# Mutations in a helical minibinder against CglE

The binder covered a largely hydrophobic surface of strands and neighbouring loops on the bacterial adventurous gliding motility protein CglE. It had 79 residues and met this surface with two helices, the second supplying most of the contacts. All structures and outcomes described here were computed, and none was measured.

Target sequence: MLALALALVAAPTLPVTQRGPFVEMQAGPQVLFRGRGMGTGPEVRLDLGLGVTERIALEAWVSGALENAPLRAPGDQSRLGAGLAGRARLFQFDAEGKVALWGRAGAGFAASSPGQSGPLGFGGAQILWQPFVKRFAFGLEADALVLRGGAGFAILPSLRCAL

Starting binder sequence: LIELILELVEFLIDMLEELIEYLEEFEEELEKDDDDDDDDDDDDDREEKKIEVPIMIIILKFMRGTFKQFYRRLQRIAQ

Here is the predicted structure of the unmutated complex.
Amino acid sequence: MLALALALVAAPTLPVTQRGPFVEMQAGPQVLFRGRGMGTGPEVRLDLGLGVTERIALEAWVSGALENAPLRAPGDQSRLGAGLAGRARLFQFDAEGKVALWGRAGAGFAASSPGQSGPLGFGGAQILWQPFVKRFAFGLEADALVLRGGAGFAILPSLRCAL
Amino acid sequence: LIELILELVEFLIDMLEELIEYLEEFEEELEKDDDDDDDDDDDDDREEKKIEVPIMIIILKFMRGTFKQFYRRLQRIAQ
């Protein structure tokens, strides 16, 4: 254990690679306003992405979300979505790029039940942090959401894994 | 379709649980070695990991909770 711990500490910290394929999973609360009502609940998203440059990545995503809306008619809704997205590094907090701010925007289609299905768009920002673990990065993303019949926002803790 | 989604979400929950368990064990190892090790050159890196690992665990546990909430609600819909 000590030898392994010393090897991990002594190894040079590799910079976060921003190029190449990656997978990201996100899960957190979302709030959606539809008409006069508000729905809240969990949202999860999976992303398969490709870092094209150090500053730009392109992605395909799928998502699921559930809304509790006891004061709205119709009440609770479920949503499935899929689409494409891009992100760009806006700012680096350190010289090595361990902590960075990314801007993100995506578009696709959402199937709602009950309710109407239609296009979905989101945009927001993500703080991405790479701790000592080489292939993983952790993030916190805040998104604005627009879809047929409503708009809202989500806060999504995130885990990115370089492939 | 709903059954496939449930299987995928269950797999993701299991993966998160395994990663959380690994990091909790790693956190315990960091605390044990703190008392036995008198190497001053490595203290800053160990202190950084002692701070980072709990934060990683908190993020993963939050994500696990959200996936579990999603799973339970989706199971009810599938009834």

Trial 1. The binder was mutated from M to F at position 63, where the second helix rested on target M25, Q26, A27, P157, S158 and L159. The variant plausibly bound far worse, according to the prediction. F63 touched the same residues, but the binder shifted, gaining some contacts and losing others with target W129, P29 and G28. A rigid ring probably could not settle where the flexible methionine had fitted.

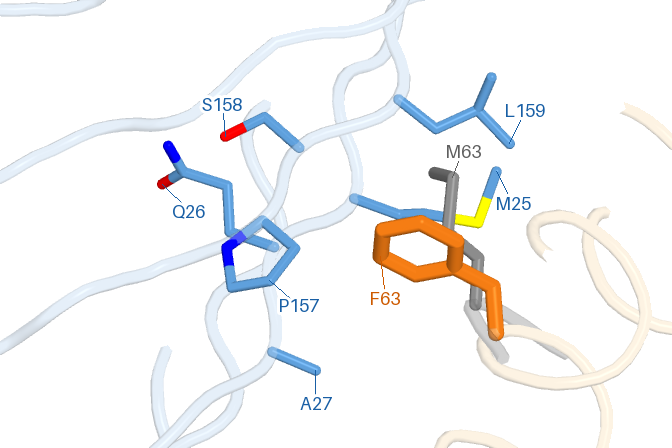
M to F at position 63 near target M25, A27, P157 and L159, with the old side chain (gray) laid onto the new pose, the new one orange and target residues blue. Dashes in these pictures mark polar contacts in a single prediction; a bond that most other predictions lack is treated as absent in the text.

Trial 2. Two mutations were combined: D to E at position 33, which had no lasting target contact, and E to I at position 52. Binder E52 had formed a salt bridge with target K98 and lain against W129 and P131. The model suggested much looser binding. No reliable placement of the binder emerged. Removal of the charge facing K98 was the likelier cause, although neither mutation was tested alone.

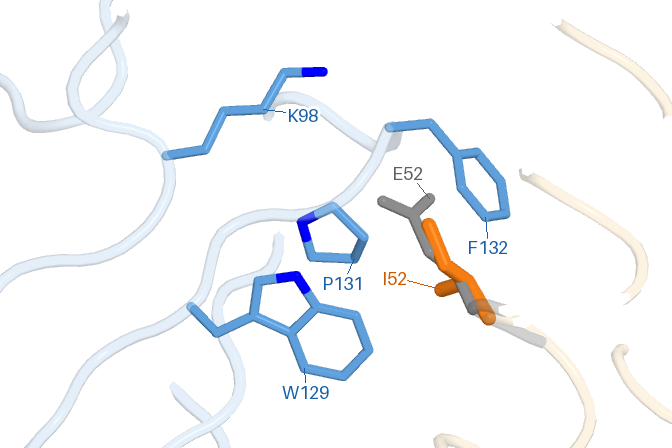
E to I at position 52, with target K98, W129, P131 and F132.

Trial 3. The mutation was M to P at position 63, the residue lying across target M25 to A27 and P157 to L159. It produced a large predicted loss in binding. The complex had no dependable arrangement. Proline lacks a backbone amide hydrogen and has little reach, so it probably both disturbed the helix and left the site unfilled.

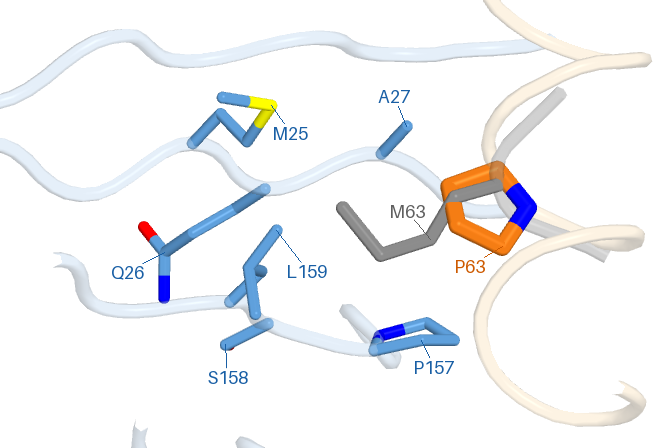
M to P at position 63, with target M25, A27, P157 and L159.

Trial 4. V to T at position 53 was paired with F to M at position 67. Binder V53 had touched target F132, and F67 had covered M25, A27 and V44. The modelled complex was more stable, and this became the best design so far. M67 kept all three partners, while T53 only grazed F132. Binder E52 and M56 gained contact with F132, and L60 lost target L159. A flexible residue at 67 and a less hydrophobic one at 53 may have let the helix seat better, but their contributions could not be separated.

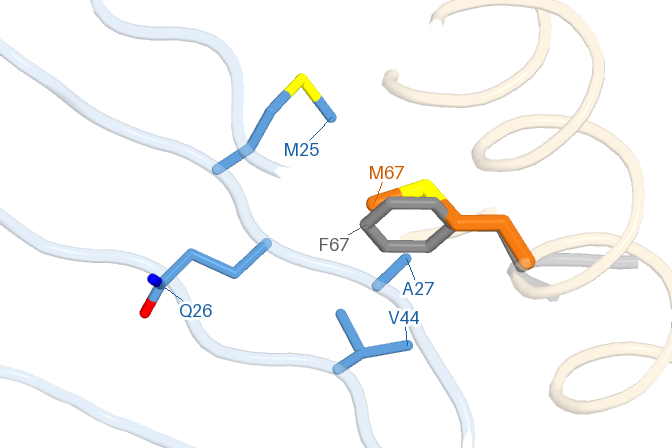
F to M at position 67, with target M25, Q26, A27 and V44.

Trial 5. Near the end of the second helix, I to H at position 77 replaced a residue that brushed target L66 and S78. Predicted affinity stayed about where it was, and the mutation was not kept. H77 made no consistent contact, suggesting that the isoleucine had contributed little.

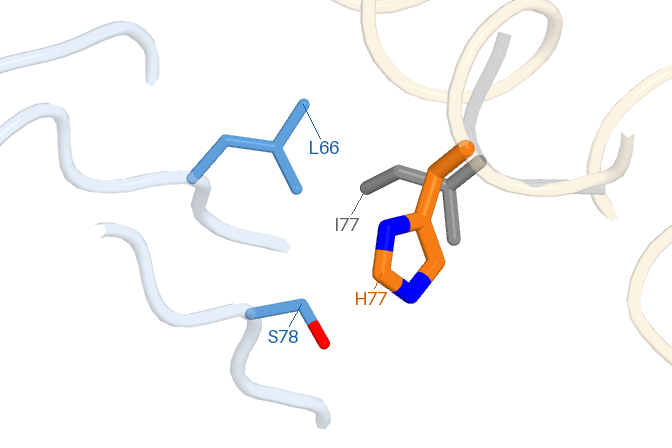
I to H at position 77, with target L66 and S78.

Trial 6. L to M at position 12 altered a first-helix residue in contact with target M25 and L46. The variant roughly kept its computed affinity and was not adopted. Methionine reached the same two residues, so either hydrophobic side chain appeared adequate.

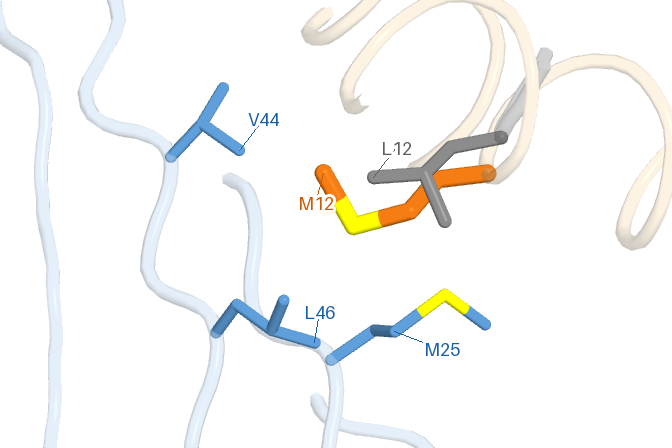
L to M at position 12, with target M25, V44 and L46.

Trial 7. M to I at position 56 was combined with Q to E at position 69. Binder M56 had spanned target W129, P131, F132, V133 and F138, and Q69 had leaned on P42. The binder was expected to bind worse than the best design so far. I56 missed F132 and V133, and E69 made only marginal contact with P42. Binder I59 also left F138, and E52 lost a hydrogen bond to the F132 backbone. The shorter, branched isoleucine probably filled the site poorly, though the new charge at 69 may have contributed.

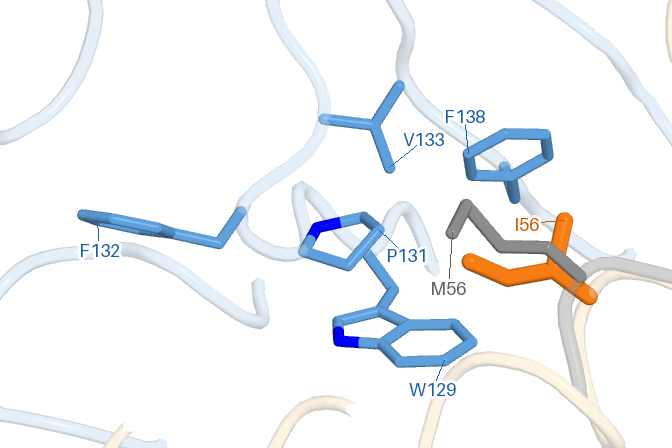
M to I at position 56, with target W129, P131, F132, V133 and F138.

Trial 8. F to Q at position 62 removed a ring that lay against target P29 and P157. The modelled complex suggested little change in binding, and F62 was retained. Glutamine held neither contact, so packing on these prolines appeared dispensable.

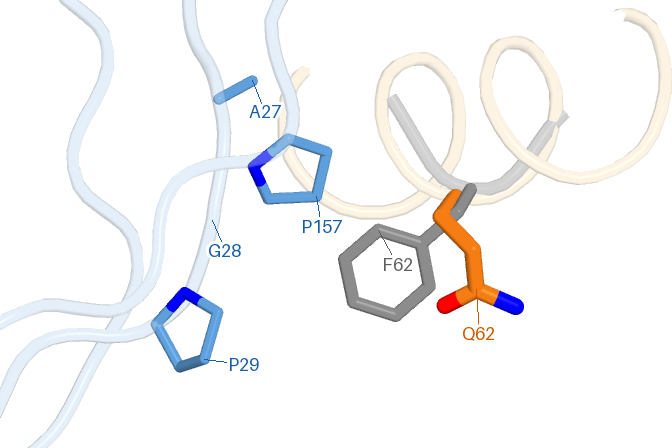
F to Q at position 62, with target A27, G28, P29 and P157.

Trial 9. The first helix received E to I at position 18, where glutamate touched the target's terminal M1. This produced essentially no net change in predicted binding and was set aside. I18 found no steady partner, which probably left its added hydrophobicity unused.

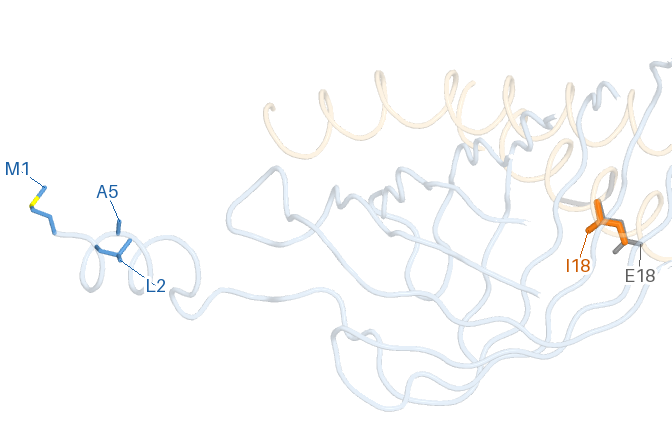
E to I at position 18, with target M1, L2 and A5.

Trial 10. E to Q at position 27 neutralised a residue with no regular target contact. The computed complex was about equally stable, and the mutation was dropped. Q27 also stayed clear of the target, consistent with a charge that played little part in the interface.

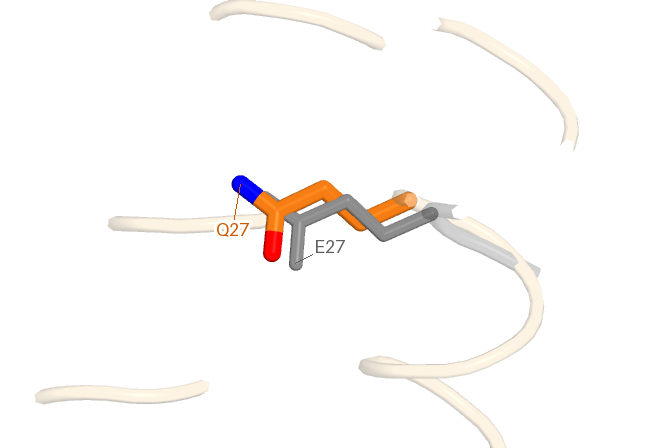
E to Q at position 27, with no target residue close enough to be drawn.

Trial 11. L to E at position 16 accompanied E to K at position 52. Binder L16 had touched target M25, while E52 had paired with K98, contacted W129, P131 and F132, and hydrogen-bonded to the F132 backbone. Predicted affinity ended far lower. K52 placed a positive charge beside K98 and lost its hold on F132. The salt bridge from binder E48 to K98 also disappeared, as did the contact of binder F26 with F132. Repulsion was a likely cause, in keeping with trial 2, but E16 also set a charge against hydrophobic M25 and may have shared responsibility.

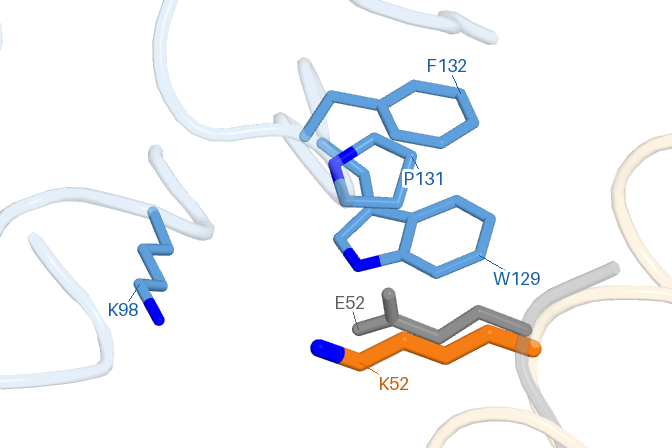
E to K at position 52, with target K98, W129, P131 and F132.

Trial 12. Q to M at position 69 changed a binder residue resting on target P42. The variant approximately kept its modelled affinity and was not carried forward. M69 maintained the contact, which apparently did not require a polar group.

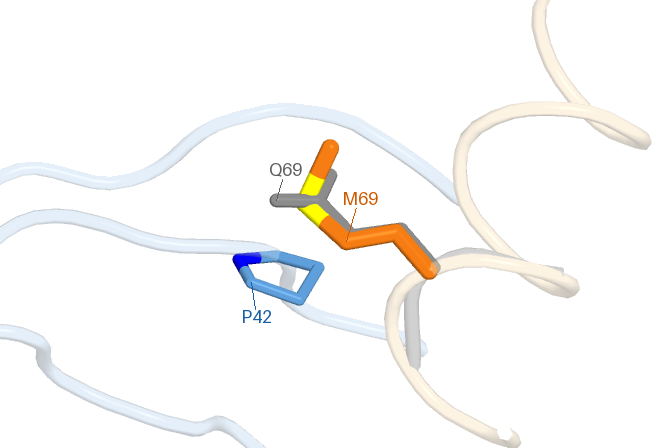
Q to M at position 69, with target P42.

Trial 13. M to V at position 56 was made together with Q to I at position 69. The old residues had contacted the target cluster from W129 to F138 and target P42, respectively. The prediction was for worse binding. I69 still touched P42, but V56 reached only W129 and F138. Binder F26 and I59 lost their contacts with F132 and F138, and the hydrogen bond from E52 to F132 broke. With trials 7 and 12, this pointed to a need for a long side chain at 56, although that position was never changed alone.

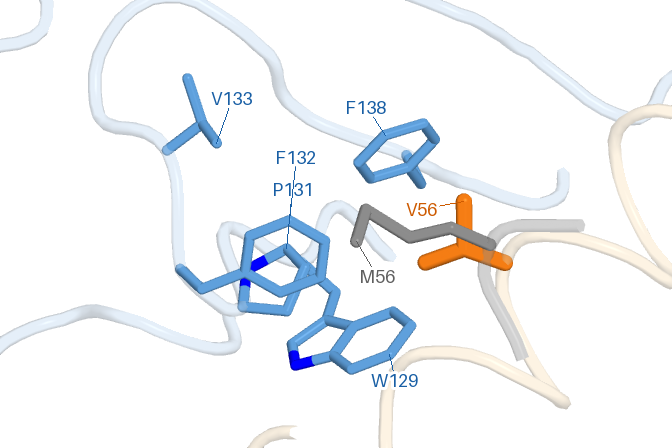
M to V at position 56, with target W129, P131, F132, V133 and F138.

Trial 14. M to Q at position 15 was joined by D to E at position 41, in the binder's loop. Neither old residue touched the target consistently. The model suggested nearly unchanged binding, and neither mutation was kept. Q15 brushed target M1 and L2, E41 stayed unengaged, and binder M67 lost target M25. Both mutated positions seemed peripheral.

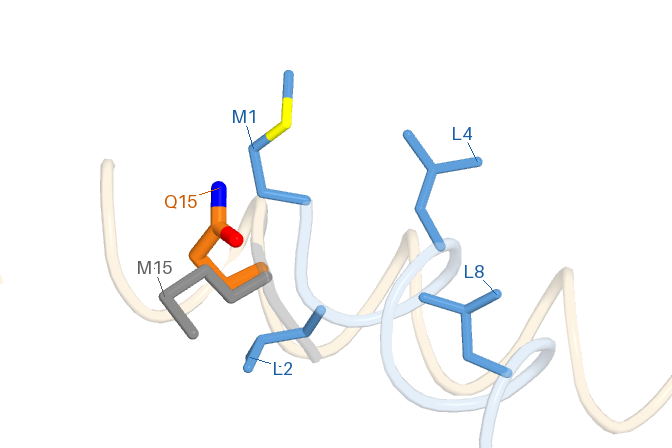
M to Q at position 15, with target M1, L2, L4 and L8.

Trial 15. L to Y at position 74 replaced a second-helix residue that only just reached target L66. It produced a predicted gain in binding, and the variant became the best design so far. Y74 lay against both L66 and S78. Binder I77 gained contact with target D76, while R73 gave up L66. The larger ring probably covered surface that leucine could not, with its hydroxyl suiting this partly polar edge.

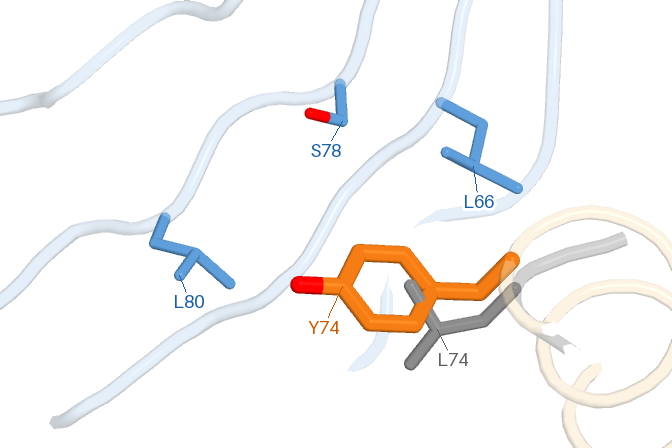
L to Y at position 74, with target L66, S78 and L80.

Trial 16. With Y74 in place, I to H at position 77 was combined with D to E at position 36. Binder I77 now touched target D76, whereas D36 had no stable contact. The modelled complex was about as stable as before, so both mutations were discarded. E36 remained uninvolved, but H77 contacted target L66 and S78 and hydrogen-bonded to the backbones of D76 and S113. The contacts did not explain why these additions brought no benefit.

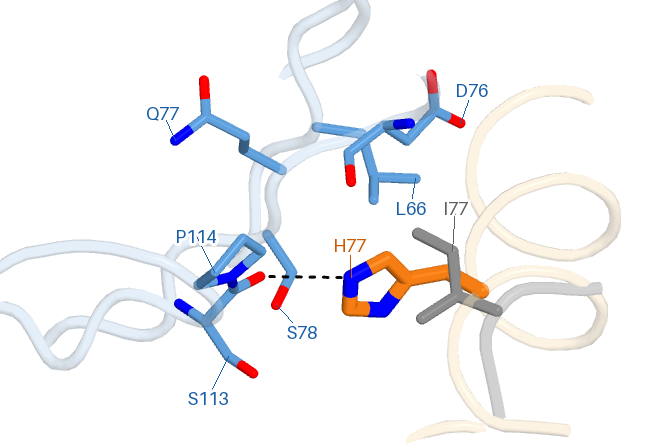
I to H at position 77, with target L66, D76, S78 and S113.

Trial 17. L to M at position 12, which faced target M25 and L46, was tested in the design carrying Y74. Expected affinity remained about the same, and leucine stayed. M12 preserved both contacts. Binder R73 and Y74 picked up target L66 and L80, respectively, while binder L16 lost M25. As in trial 6, the two side chains seemed interchangeable.

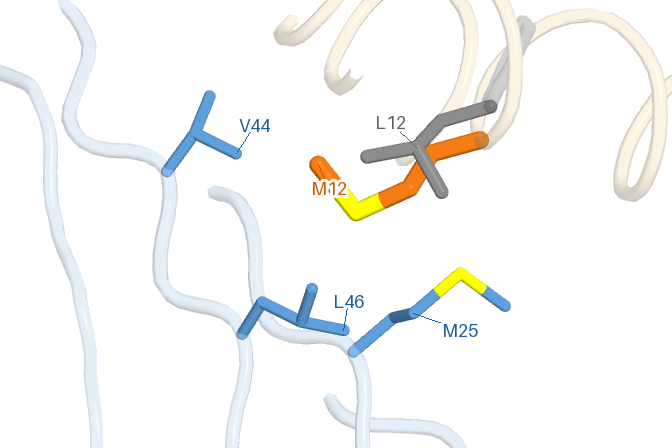
L to M at position 12, with target M25, V44 and L46.

The best design overall came from trial 15 and carried V to T at position 53, F to M at position 67 and L to Y at position 74. It was predicted to bind far better than the starting design, with a confidently modelled interface.

Final binder sequence: LIELILELVEFLIDMLEELIEYLEEFEEELEKDDDDDDDDDDDDDREEKKIETPIMIIILKFMRGTMKQFYRRYQRIAQ

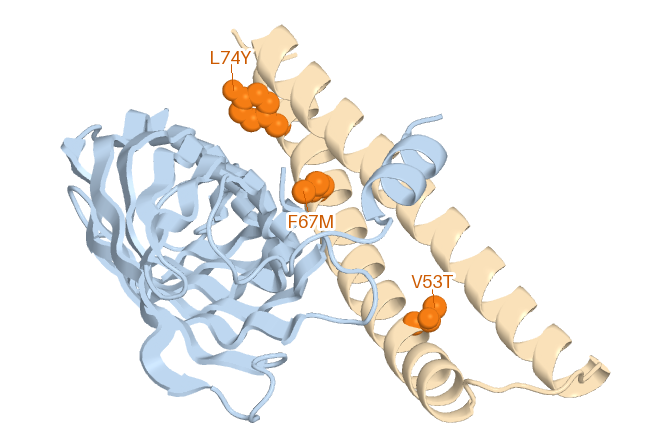
The final complex, with the target pale blue, the binder pale orange and the side chains that differ from the start as orange spheres.

For this target, the predictions favored long, flexible hydrophobic side chains along the binder's second helix. Methionine suited position 63, between the target strands bearing M25 and L159, and position 56, against the cluster around W129 and F138. M67 over target V44 was favored in combination with T53, and tyrosine at 74 extended the interface across target L66 and S78. An acidic residue at 52, alongside E48, complemented target K98. Binder positions 12, 18, 27, 62, 69 and 77 each tolerated at least one substitution.

The predictions argued against phenylalanine or proline at 63. On evidence from paired mutations only, they also disfavored short branched residues at 56, removal or reversal of the negative charge at 52, and possibly a charge at 16.